# Redesigning a minibinder for an anti-sigma factor antagonist

The target is an anti-sigma factor antagonist from Actinomadura.

Target sequence: MDLWRCGTMSQMQVLERVEGTVTVVTLAGDLALGSAEEVRDRLAGLVRGAVGEGRRDLLLDLAGVDFMDSMGLRVLIHVFRRVQEAGGRMALSAVQPRAGRALDVTGLNASLDIYSTTEEALTALRRPAGR

Starting binder: PEPGQTPEELRAGLAEAIDLKTAALEGLAEYYREAREKGNERMERKLAAMMRSLIERRERDIRAYNEAKA

Co-folded model of the target and the binder:
Amino acid sequence: MDLWRCGTMSQMQVLERVEGTVTVVTLAGDLALGSAEEVRDRLAGLVRGAVGEGRRDLLLDLAGVDFMDSMGLRVLIHVFRRVQEAGGRMALSAVQPRAGRALDVTGLNASLDIYSTTEEALTALRRPAGR
Amino acid sequence: PEPGQTPEELRAGLAEAIDLKTAALEGLAEYYREAREKGNERMERKLAAMMRSLIERRERDIRAYNEAKA
Repeated sequence: MDLWRCGTMSQMQVLERVEGTVTVVTLAGDLALGSAEEVRDRLAGLVRGAVGEGRRDLLLDLAGVDFMDSMGLRVLIHVFRRVQEAGGRMALSAVQPRAGRALDVTGLNASLDIYSTTEEALTALRRPAGR
Repeated sequence: PEPGQTPEELRAGLAEAIDLKTAALEGLAEYYREAREKGNERMERKLAAMMRSLIERRERDIRAYNEAKA
């Protein structure tokens, strides 16, 4: 059983909760090559489940994500696509400096809804989507 | 480029930026094809604009990388 937790396995944690009409997911660990595929599949599943329950909006709390590489960026774009297809909005909160460099370099920080805190993001998502 | 940065450090930073932009473009391109297939014109136009900007910025990085090599 100890081999399940060896250093080559993903140690990314994905914790979900519901806040009204918003699915909030807290990520902890590196969002990178070793974890990216598992996180992608897990988040896509959570979005599908939420849609089945009438929730379309997703908030990713990135406070525990210290690093993100190109595979992590692919995950964010993939999940953004799933949420947009469901007619929802995706927001990010608590982006750490090192992980945020990938967003800054690509300019994706101008296209994604990013907030300093989870509460600010939830407040924004409680407002009706545009007109 | 940063003050005091060696040519090797500059090229490594540009290589990383190019890799990140390539990954972003590949993800956006996949989504763009899906939007077009499904007739979602609004998203198609948004993604095309994002991709155009990113392509231009990536091309500038490639040129800078090649110039630093010389």

All structures and binding effects here are computed rather than measured, so they may be mistaken.

## Step 1: leucine 20 to phenylalanine, lysine 21 to alanine, tyrosine 31 to phenylalanine, arginine 58 to phenylalanine

Problem: On the binder's first helix, Leu20 touches target Ser70, Leu73, Ala102 and Val105, Lys21 meets target Val105 and Thr106, and Tyr31 meets target Phe80 and Arg81. Second-helix Arg58 has no lasting contact. Is predicted binding tighter, looser or the same?

Solution: Tighter, making this the best design so far. Phe20 adds target Asp69, Phe31 adds target Gln84, and Ala21 only grazes the surface. The Phe20 ring may fill its largely nonpolar patch better, though no single replacement can claim the credit.

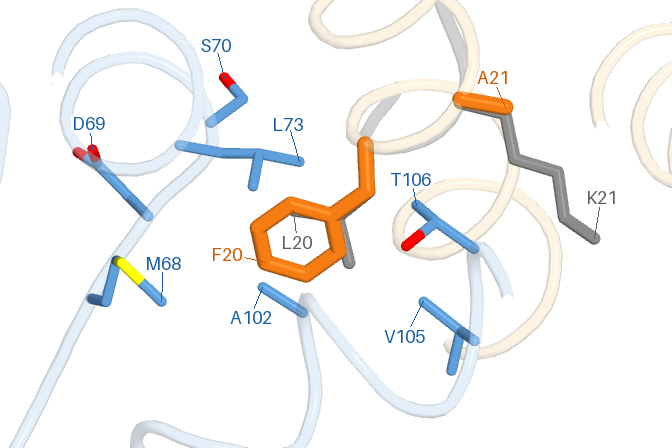
Leucine 20 to phenylalanine and lysine 21 to alanine (old gray, new orange) near target Leu73, Val105 and Thr106 (blue). The close-ups each come from a single predicted structure, whose polar contacts are dashed; the discussion ignores those that don't recur across predictions.

## Step 2: alanine 24 to leucine, glycine 27 to valine

Problem: Both first-helix residues brush target Ile77. Do the replacements strengthen or weaken binding?

Solution: They are predicted to weaken it greatly. Leu24 reaches target Thr106 and Leu108, and Val27 meets target Arg74, but the binder shifts and loses its hydrogen bond to target Ser70. The added bulk probably wedges the helix out of place.

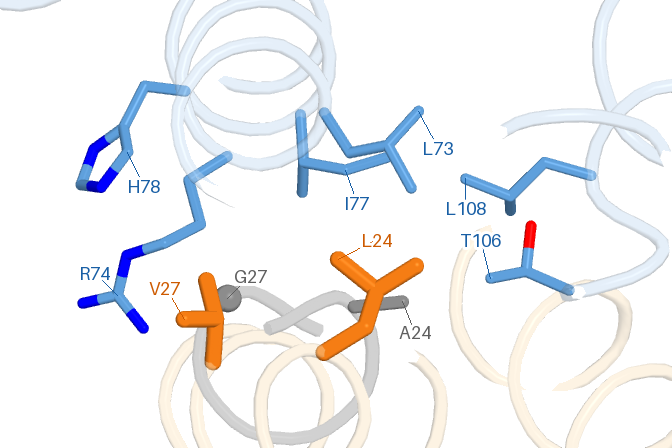
Alanine 24 to leucine and glycine 27 to valine near target Arg74, Ile77 and Leu108.

## Step 3: aspartate 19 to alanine, leucine 47 to isoleucine

Problem: First-helix Asp19 hydrogen-bonds to target Ser70, while second-helix Leu47 has no regular partner. Good idea or bad?

Solution: Bad; predicted binding drops. Alanine's methyl group cannot make that hydrogen bond, which is the likely cost.

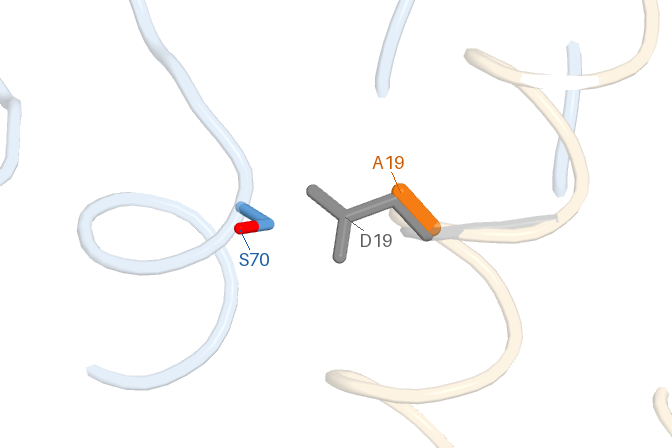
Aspartate 19 to alanine beside target Ser70.

## Step 4: alanine 23 to serine, alanine 24 to glycine, lysine 46 to arginine, leucine 54 to asparagine

Problem: Binder Ala23 rests against target Ser70 and Arg74, and second-helix Leu54 against target Thr106. The other two make glancing contacts. Tighter, looser or the same?

Solution: Far looser in the prediction, with no reliable placement. Glycine may destabilize the helix, while serine and asparagine make packing surfaces more polar.

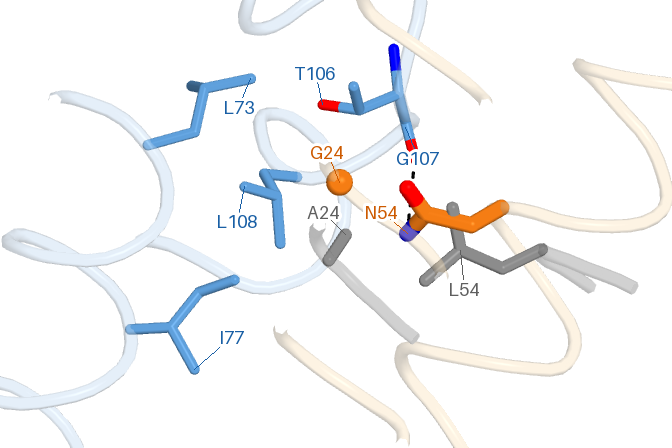
Leucine 54 to asparagine and alanine 24 to glycine near target Thr106 and Leu108.

## Step 5: alanine 17 to leucine, alanine 70 to glutamine

Problem: First-helix Ala17 touches target Val105, while the binder's terminal Ala70 has no stable contact. Does binding strengthen or weaken?

Solution: It is predicted to strengthen, and both replacements join the best design so far. Leu17 plausibly covers target Val105 more fully. Binder Glu16 and Ala24 gain packing against target Arg101 and Thr106 respectively, and binder Arg57 adds a hydrogen bond to the backbone of target Asp104.

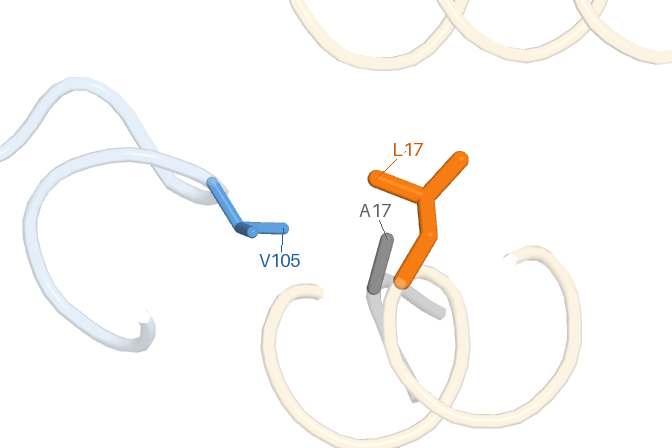
Alanine 17 to leucine beside target Val105.

## Step 6: phenylalanine 31 to valine, glutamate 34 to phenylalanine, lysine 38 to methionine, lysine 46 to arginine

Problem: Binder Phe31 covers target Phe80, Arg81 and Gln84, and binder Glu34 forms a salt bridge with that arginine. Both lysines merely skim the target. Good idea or bad?

Solution: Bad; predicted binding falls sharply. The binder docks differently, with Val31 on target Leu73 and Ile77, and Phe34 reaching target Leu108. Losing both ring and salt bridge may release this end of the helix.

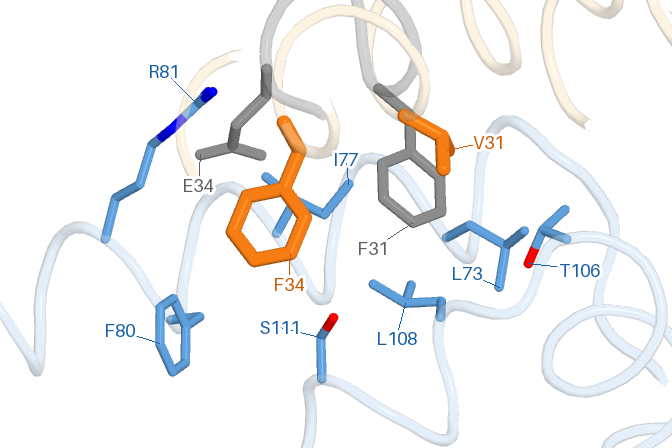
Glutamate 34 to phenylalanine and phenylalanine 31 to valine, binders overlaid, near target Ile77, Phe80 and Arg81.

## Step 7: glycine 13 to aspartate, leucine 54 to arginine

Problem: Binder Gly13 lies outside the interface, while Leu54 leans on target Thr106. What is the verdict on binding?

Solution: Much looser, as modelled. Arg54 hydrogen-bonds to the backbone of target Thr106, but binder Phe20 and Arg57 lose packing. The long, charged side chain seems to disturb its neighbours.

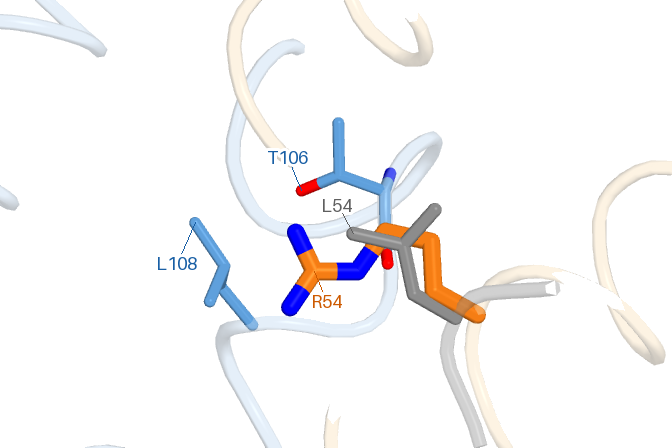
Leucine 54 to arginine beside target Thr106 and Leu108.

## Step 8: alanine 24 to leucine, methionine 43 to aspartate

Problem: Binder Ala24 sits against target Thr106, and second-helix Met43 against target Gln84. Stronger or weaker?

Solution: Predicted binding is far weaker, with no dependable docking. Leucine may again be too large at position 24, though the aspartate could contribute.

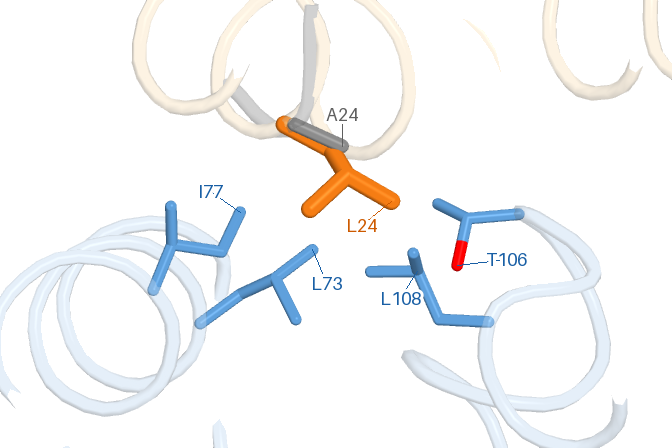
Alanine 24 to leucine, laid onto the earlier pose, near target Leu73, Ile77 and Thr106.

## Step 9: aspartate 19 to alanine, glycine 27 to valine

Problem: Binder Asp19 bonds to target Ser70, and Gly27 grazes target Ile77. Is replacing both a good idea?

Solution: No; predicted affinity plunges. The hydrogen bond goes, Val27 presses on target Arg74, Ile77 and His78, and binder Phe31 leaves target Phe80 and Gln84. Branched valine probably prevents the close approach glycine allows.

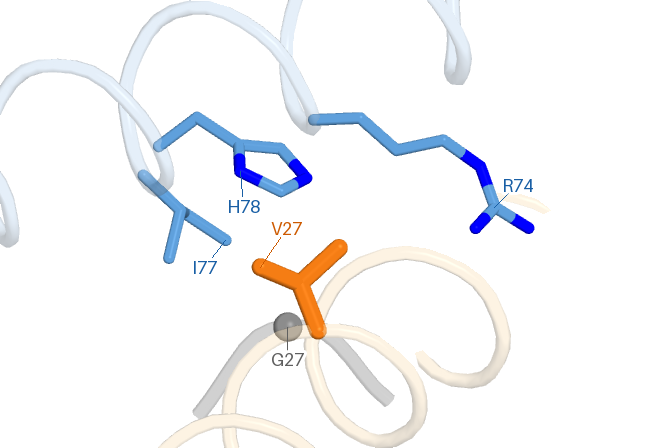
Glycine 27 to valine beside target Arg74, Ile77 and His78.

## Step 10: glutamate 16, aspartate 19 and methionine 50 to tyrosine, arginine 57 to threonine

Problem: Binder Glu16 forms a salt bridge with target Arg101, and Asp19 bonds to target Ser70. On the second helix, Met50 touches target Ser111 and Arg57 bonds to the target backbone. Tighter, looser or the same?

Solution: Far looser by prediction, and the binder's position is uncertain. Removing several polar anchors together is a plausible cause.

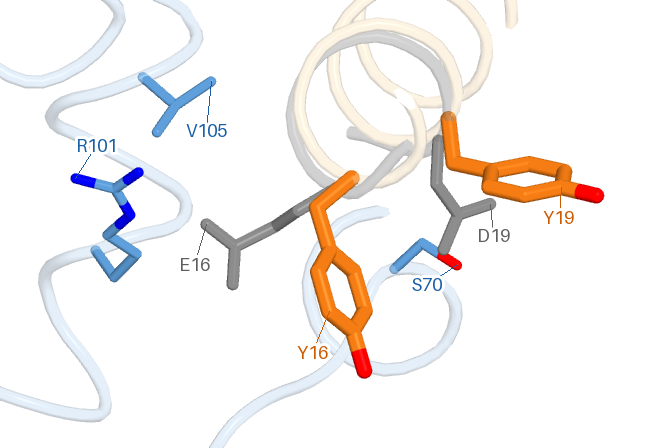
Glutamate 16 and aspartate 19 to tyrosine, laid onto the earlier pose, near target Ser70 and Arg101.

## Step 11: phenylalanine 20 to leucine, alanine 24 to serine, phenylalanine 31 and leucine 54 to valine

Problem: The binder's two rings cover patches around target Leu73 and Phe80, while its Ala24 and Leu54 meet target Thr106. Will binding strengthen or weaken?

Solution: It is expected to weaken greatly. Leu20 loses target Asp69, Val31 keeps only target Arg81, and Val54 moves to target Leu108. Shrinking several side chains probably leaves the interface underfilled.

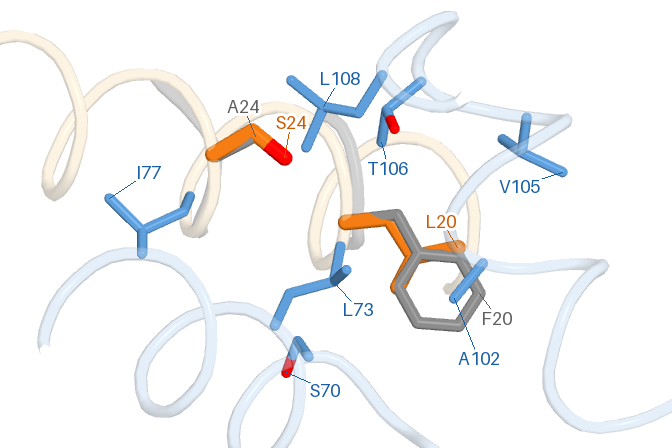
Phenylalanine 20 to leucine and alanine 24 to serine near target Leu73, Val105 and Thr106.

## Step 12: leucine 17 to alanine, phenylalanine 20 to leucine, alanine 21 to lysine, glycine 27 to valine

Problem: Binder Leu17 and Phe20 share target Val105, while Ala21 and Gly27 touch the target only lightly. Good idea or bad?

Solution: Bad; computed binding drops steeply. Lys21 bonds to the backbone of target Val105, but positions 17 and 20 lose packing, and Val27 again meets target Arg74, Ile77 and His78. Crowding likely compounds the reversal of earlier gains.

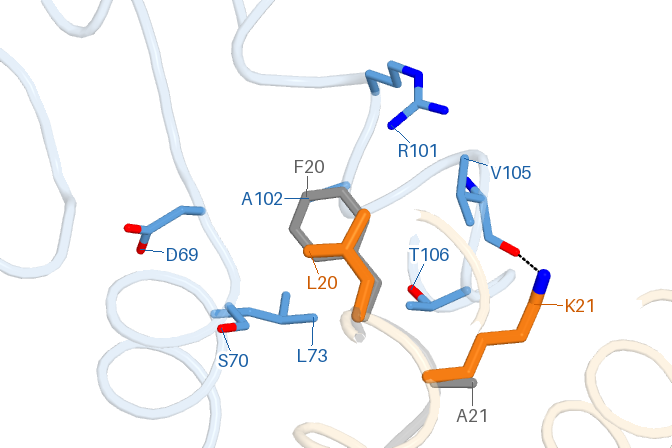
Phenylalanine 20 to leucine and alanine 21 to lysine near target Leu73, Val105 and Thr106.

## Step 13: arginine 42 to glutamate, methionine 43 to aspartate

Problem: Binder Arg42 has no lasting contact, and Met43 lies against target Gln84. Tighter, looser or unchanged?

Solution: Looser, the prediction says. Asp43 hardly reaches target Gln84, suggesting that methionine's length is useful.

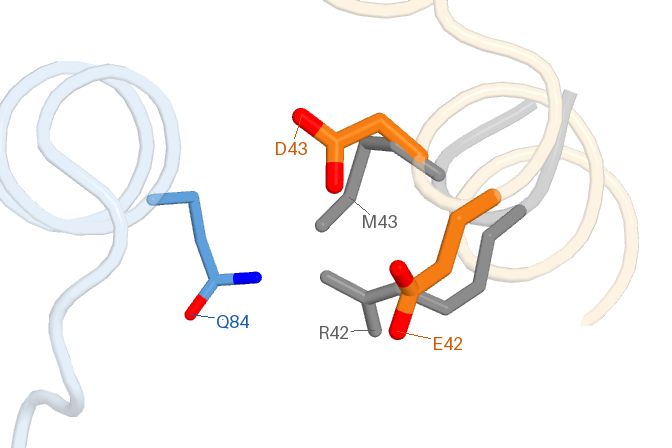
Methionine 43 to aspartate and arginine 42 to glutamate, with target Gln84.

## Step 14: glutamate 16 to tyrosine, phenylalanine 20 to serine, leucine 54 to phenylalanine, arginine 57 to histidine

Problem: All these binder residues contact the target stretch from Arg101 to Gly107. Stronger or weaker?

Solution: Much weaker in the prediction, without a trustworthy bound arrangement. Giving up a salt bridge, the Phe20 ring and arginine's reach may be too much at once.

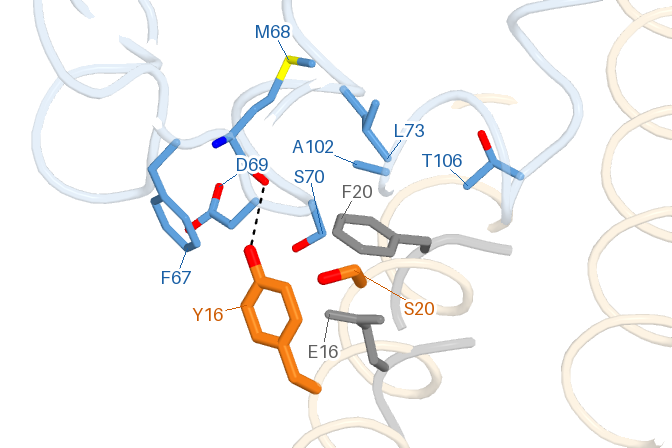
Phenylalanine 20 to serine and glutamate 16 to tyrosine, with target Ser70, Leu73 and Ala102.

## Step 15: phenylalanine 20 to leucine, methionine 43 to aspartate, leucine 47 to isoleucine, glutamate 59 to glycine

Problem: Binder Phe20 nestles by target Leu73 and Val105, and Met43 meets target Gln84. The others make little or no contact. Good idea or bad?

Solution: Neither; predicted binding holds about steady, and the step 5 design stays. Leu20 retains target Ser70, Ala102 and Val105. This time Asp43 hydrogen-bonds to target Gln84, perhaps offsetting lost packing.

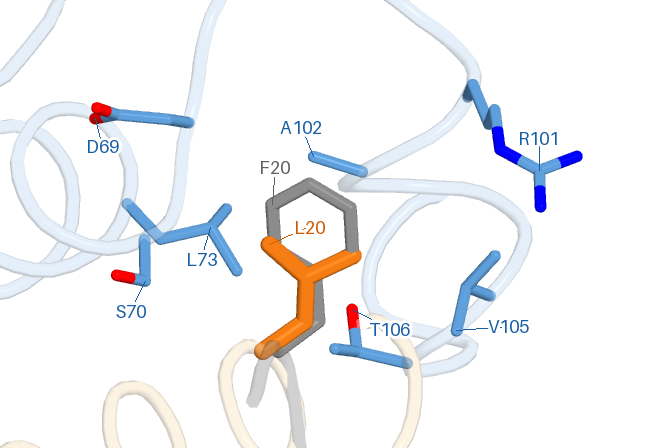
Phenylalanine 20 to leucine near target Ser70, Ala102 and Val105.

## Step 16: phenylalanines 20 and 31 to leucine, lysine 38 to tryptophan, methionine 50 to lysine

Problem: The binder's rings sit by target Leu73 and Phe80, its Lys38 skims target Glu85, and its Met50 touches target Ser111. Tighter, looser or the same?

Solution: Far looser, as computed. Lys50 hydrogen-bonds to target Ser111, but both leucines cover less, and binder Glu16, Leu17 and Asp19 lose contacts. Since Leu20 is tolerated in step 15, the other replacements or the combination probably matter more.

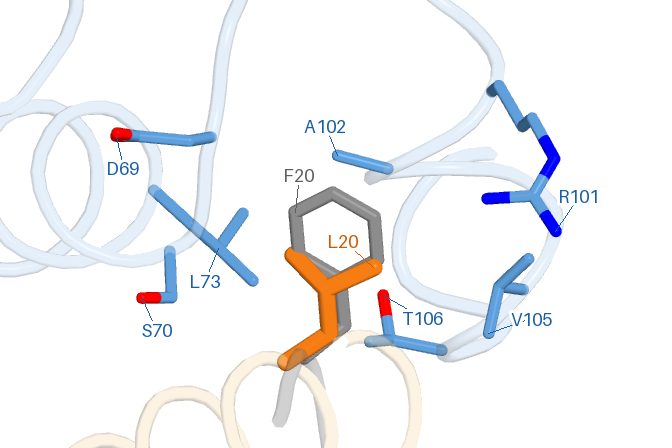
Phenylalanine 20 to leucine near target Asp69, Leu73 and Val105.

## Step 17: alanine 29 to glutamate, leucine 47 to isoleucine

Problem: First-helix Ala29 has no target partner, and binder Leu47 brushes target Phe80. Stronger or weaker?

Solution: Neither; predicted binding stays about the same, and the replacements are not kept. Contacts are unchanged, suggesting both positions are peripheral.

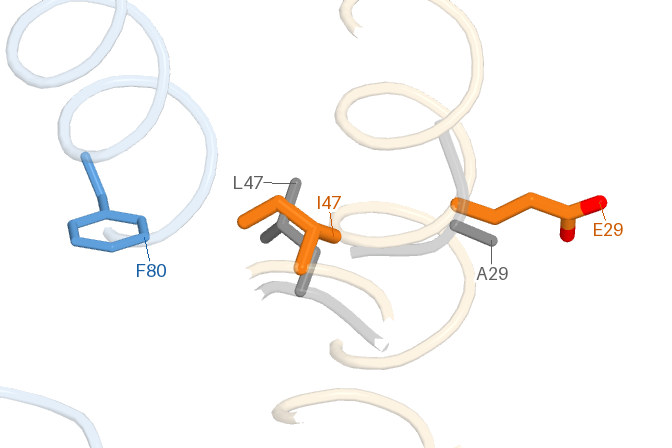
Leucine 47 to isoleucine and alanine 29 to glutamate, with target Phe80.

## Step 18: methionine 43 to aspartate, glutamate 44 to methionine

Problem: Binder Met43 rests on target Gln84, while neighbouring Glu44 stays clear. Good idea or bad?

Solution: Bad; modelled binding drops. Asp43 only grazes target Gln84, and Met44 supplies no substitute. Hydrogen bonds to target Ser70 and Val105 also vanish, which the local contacts do not explain.

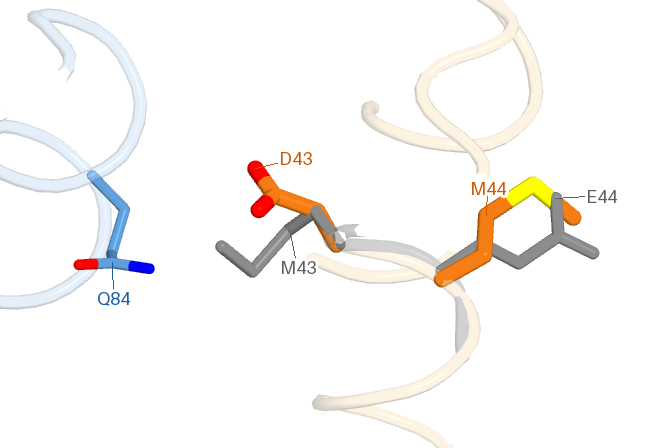
Methionine 43 to aspartate and glutamate 44 to methionine, with target Gln84.

## Step 19: aspartate 19 to tyrosine, arginine 57 to glutamate

Problem: Binder Asp19 bonds to target Ser70, and Arg57 to the backbone of target Asp104 and Val105. Tighter, looser or the same?

Solution: Predicted binding is much looser. Tyr19 still bonds to target Ser70, but Glu57 scarcely touches the target. Glutamate cannot donate hydrogen bonds to backbone carbonyls, making it the likelier cause.

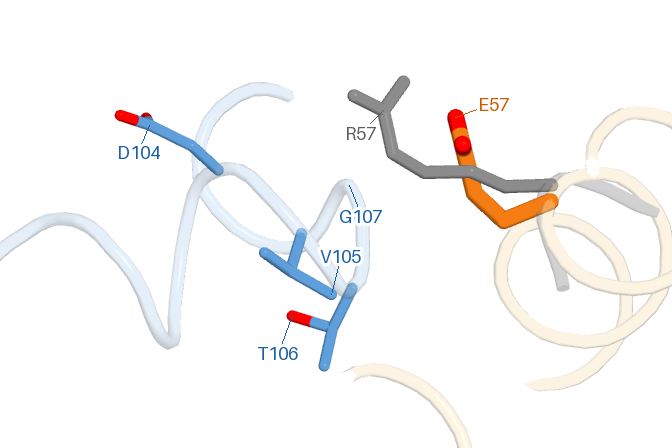
Arginine 57 to glutamate near target Asp104, Val105, Thr106 and Gly107.

## What this target wants

The best design overall comes from step 5 and carries the replacements of steps 1 and 5. It is predicted to bind far better than the start, with a confidently modelled interface.

Final binder: PEPGQTPEELRAGLAELIDFATAALEGLAEFYREAREKGNERMERKLAAMMRSLIERFERDIRAYNEAKQ

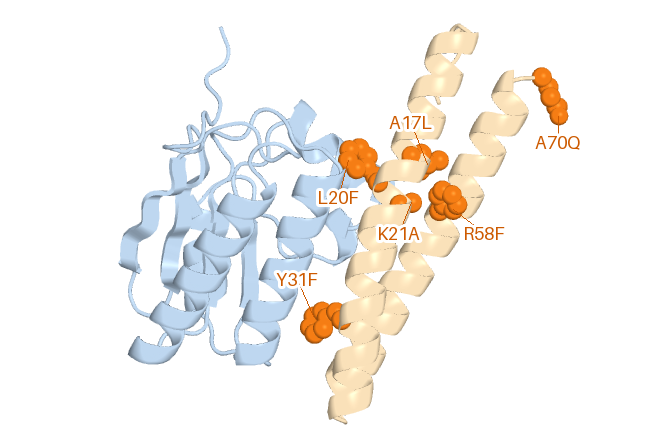
The final complex, with the target pale blue, the binder pale orange and replaced side chains as orange spheres.

The predictions favor nonpolar binder side chains: Leu17 and Phe20 around target Val105, Phe31 on target Phe80 and Arg81, Leu54 on target Thr106, and Met43 and Met50 on target Gln84 and Ser111. Between the two rings, small Ala23, Ala24 and Gly27 appear to let the first helix lie close.

They also favor polar anchors. Binder Glu16, Glu26 and Glu34 pair with target Arg101, Arg74 and Arg81 respectively, binder Asp19 bonds to target Ser70, and binder Arg57 holds the target backbone.

Because the replacements come in groups, individual lessons are inferences. Still, the predictions argue against bulk at binder positions 24 and 27, a smaller side chain at 31, polar residues at 54, and giving up the arginine at 57.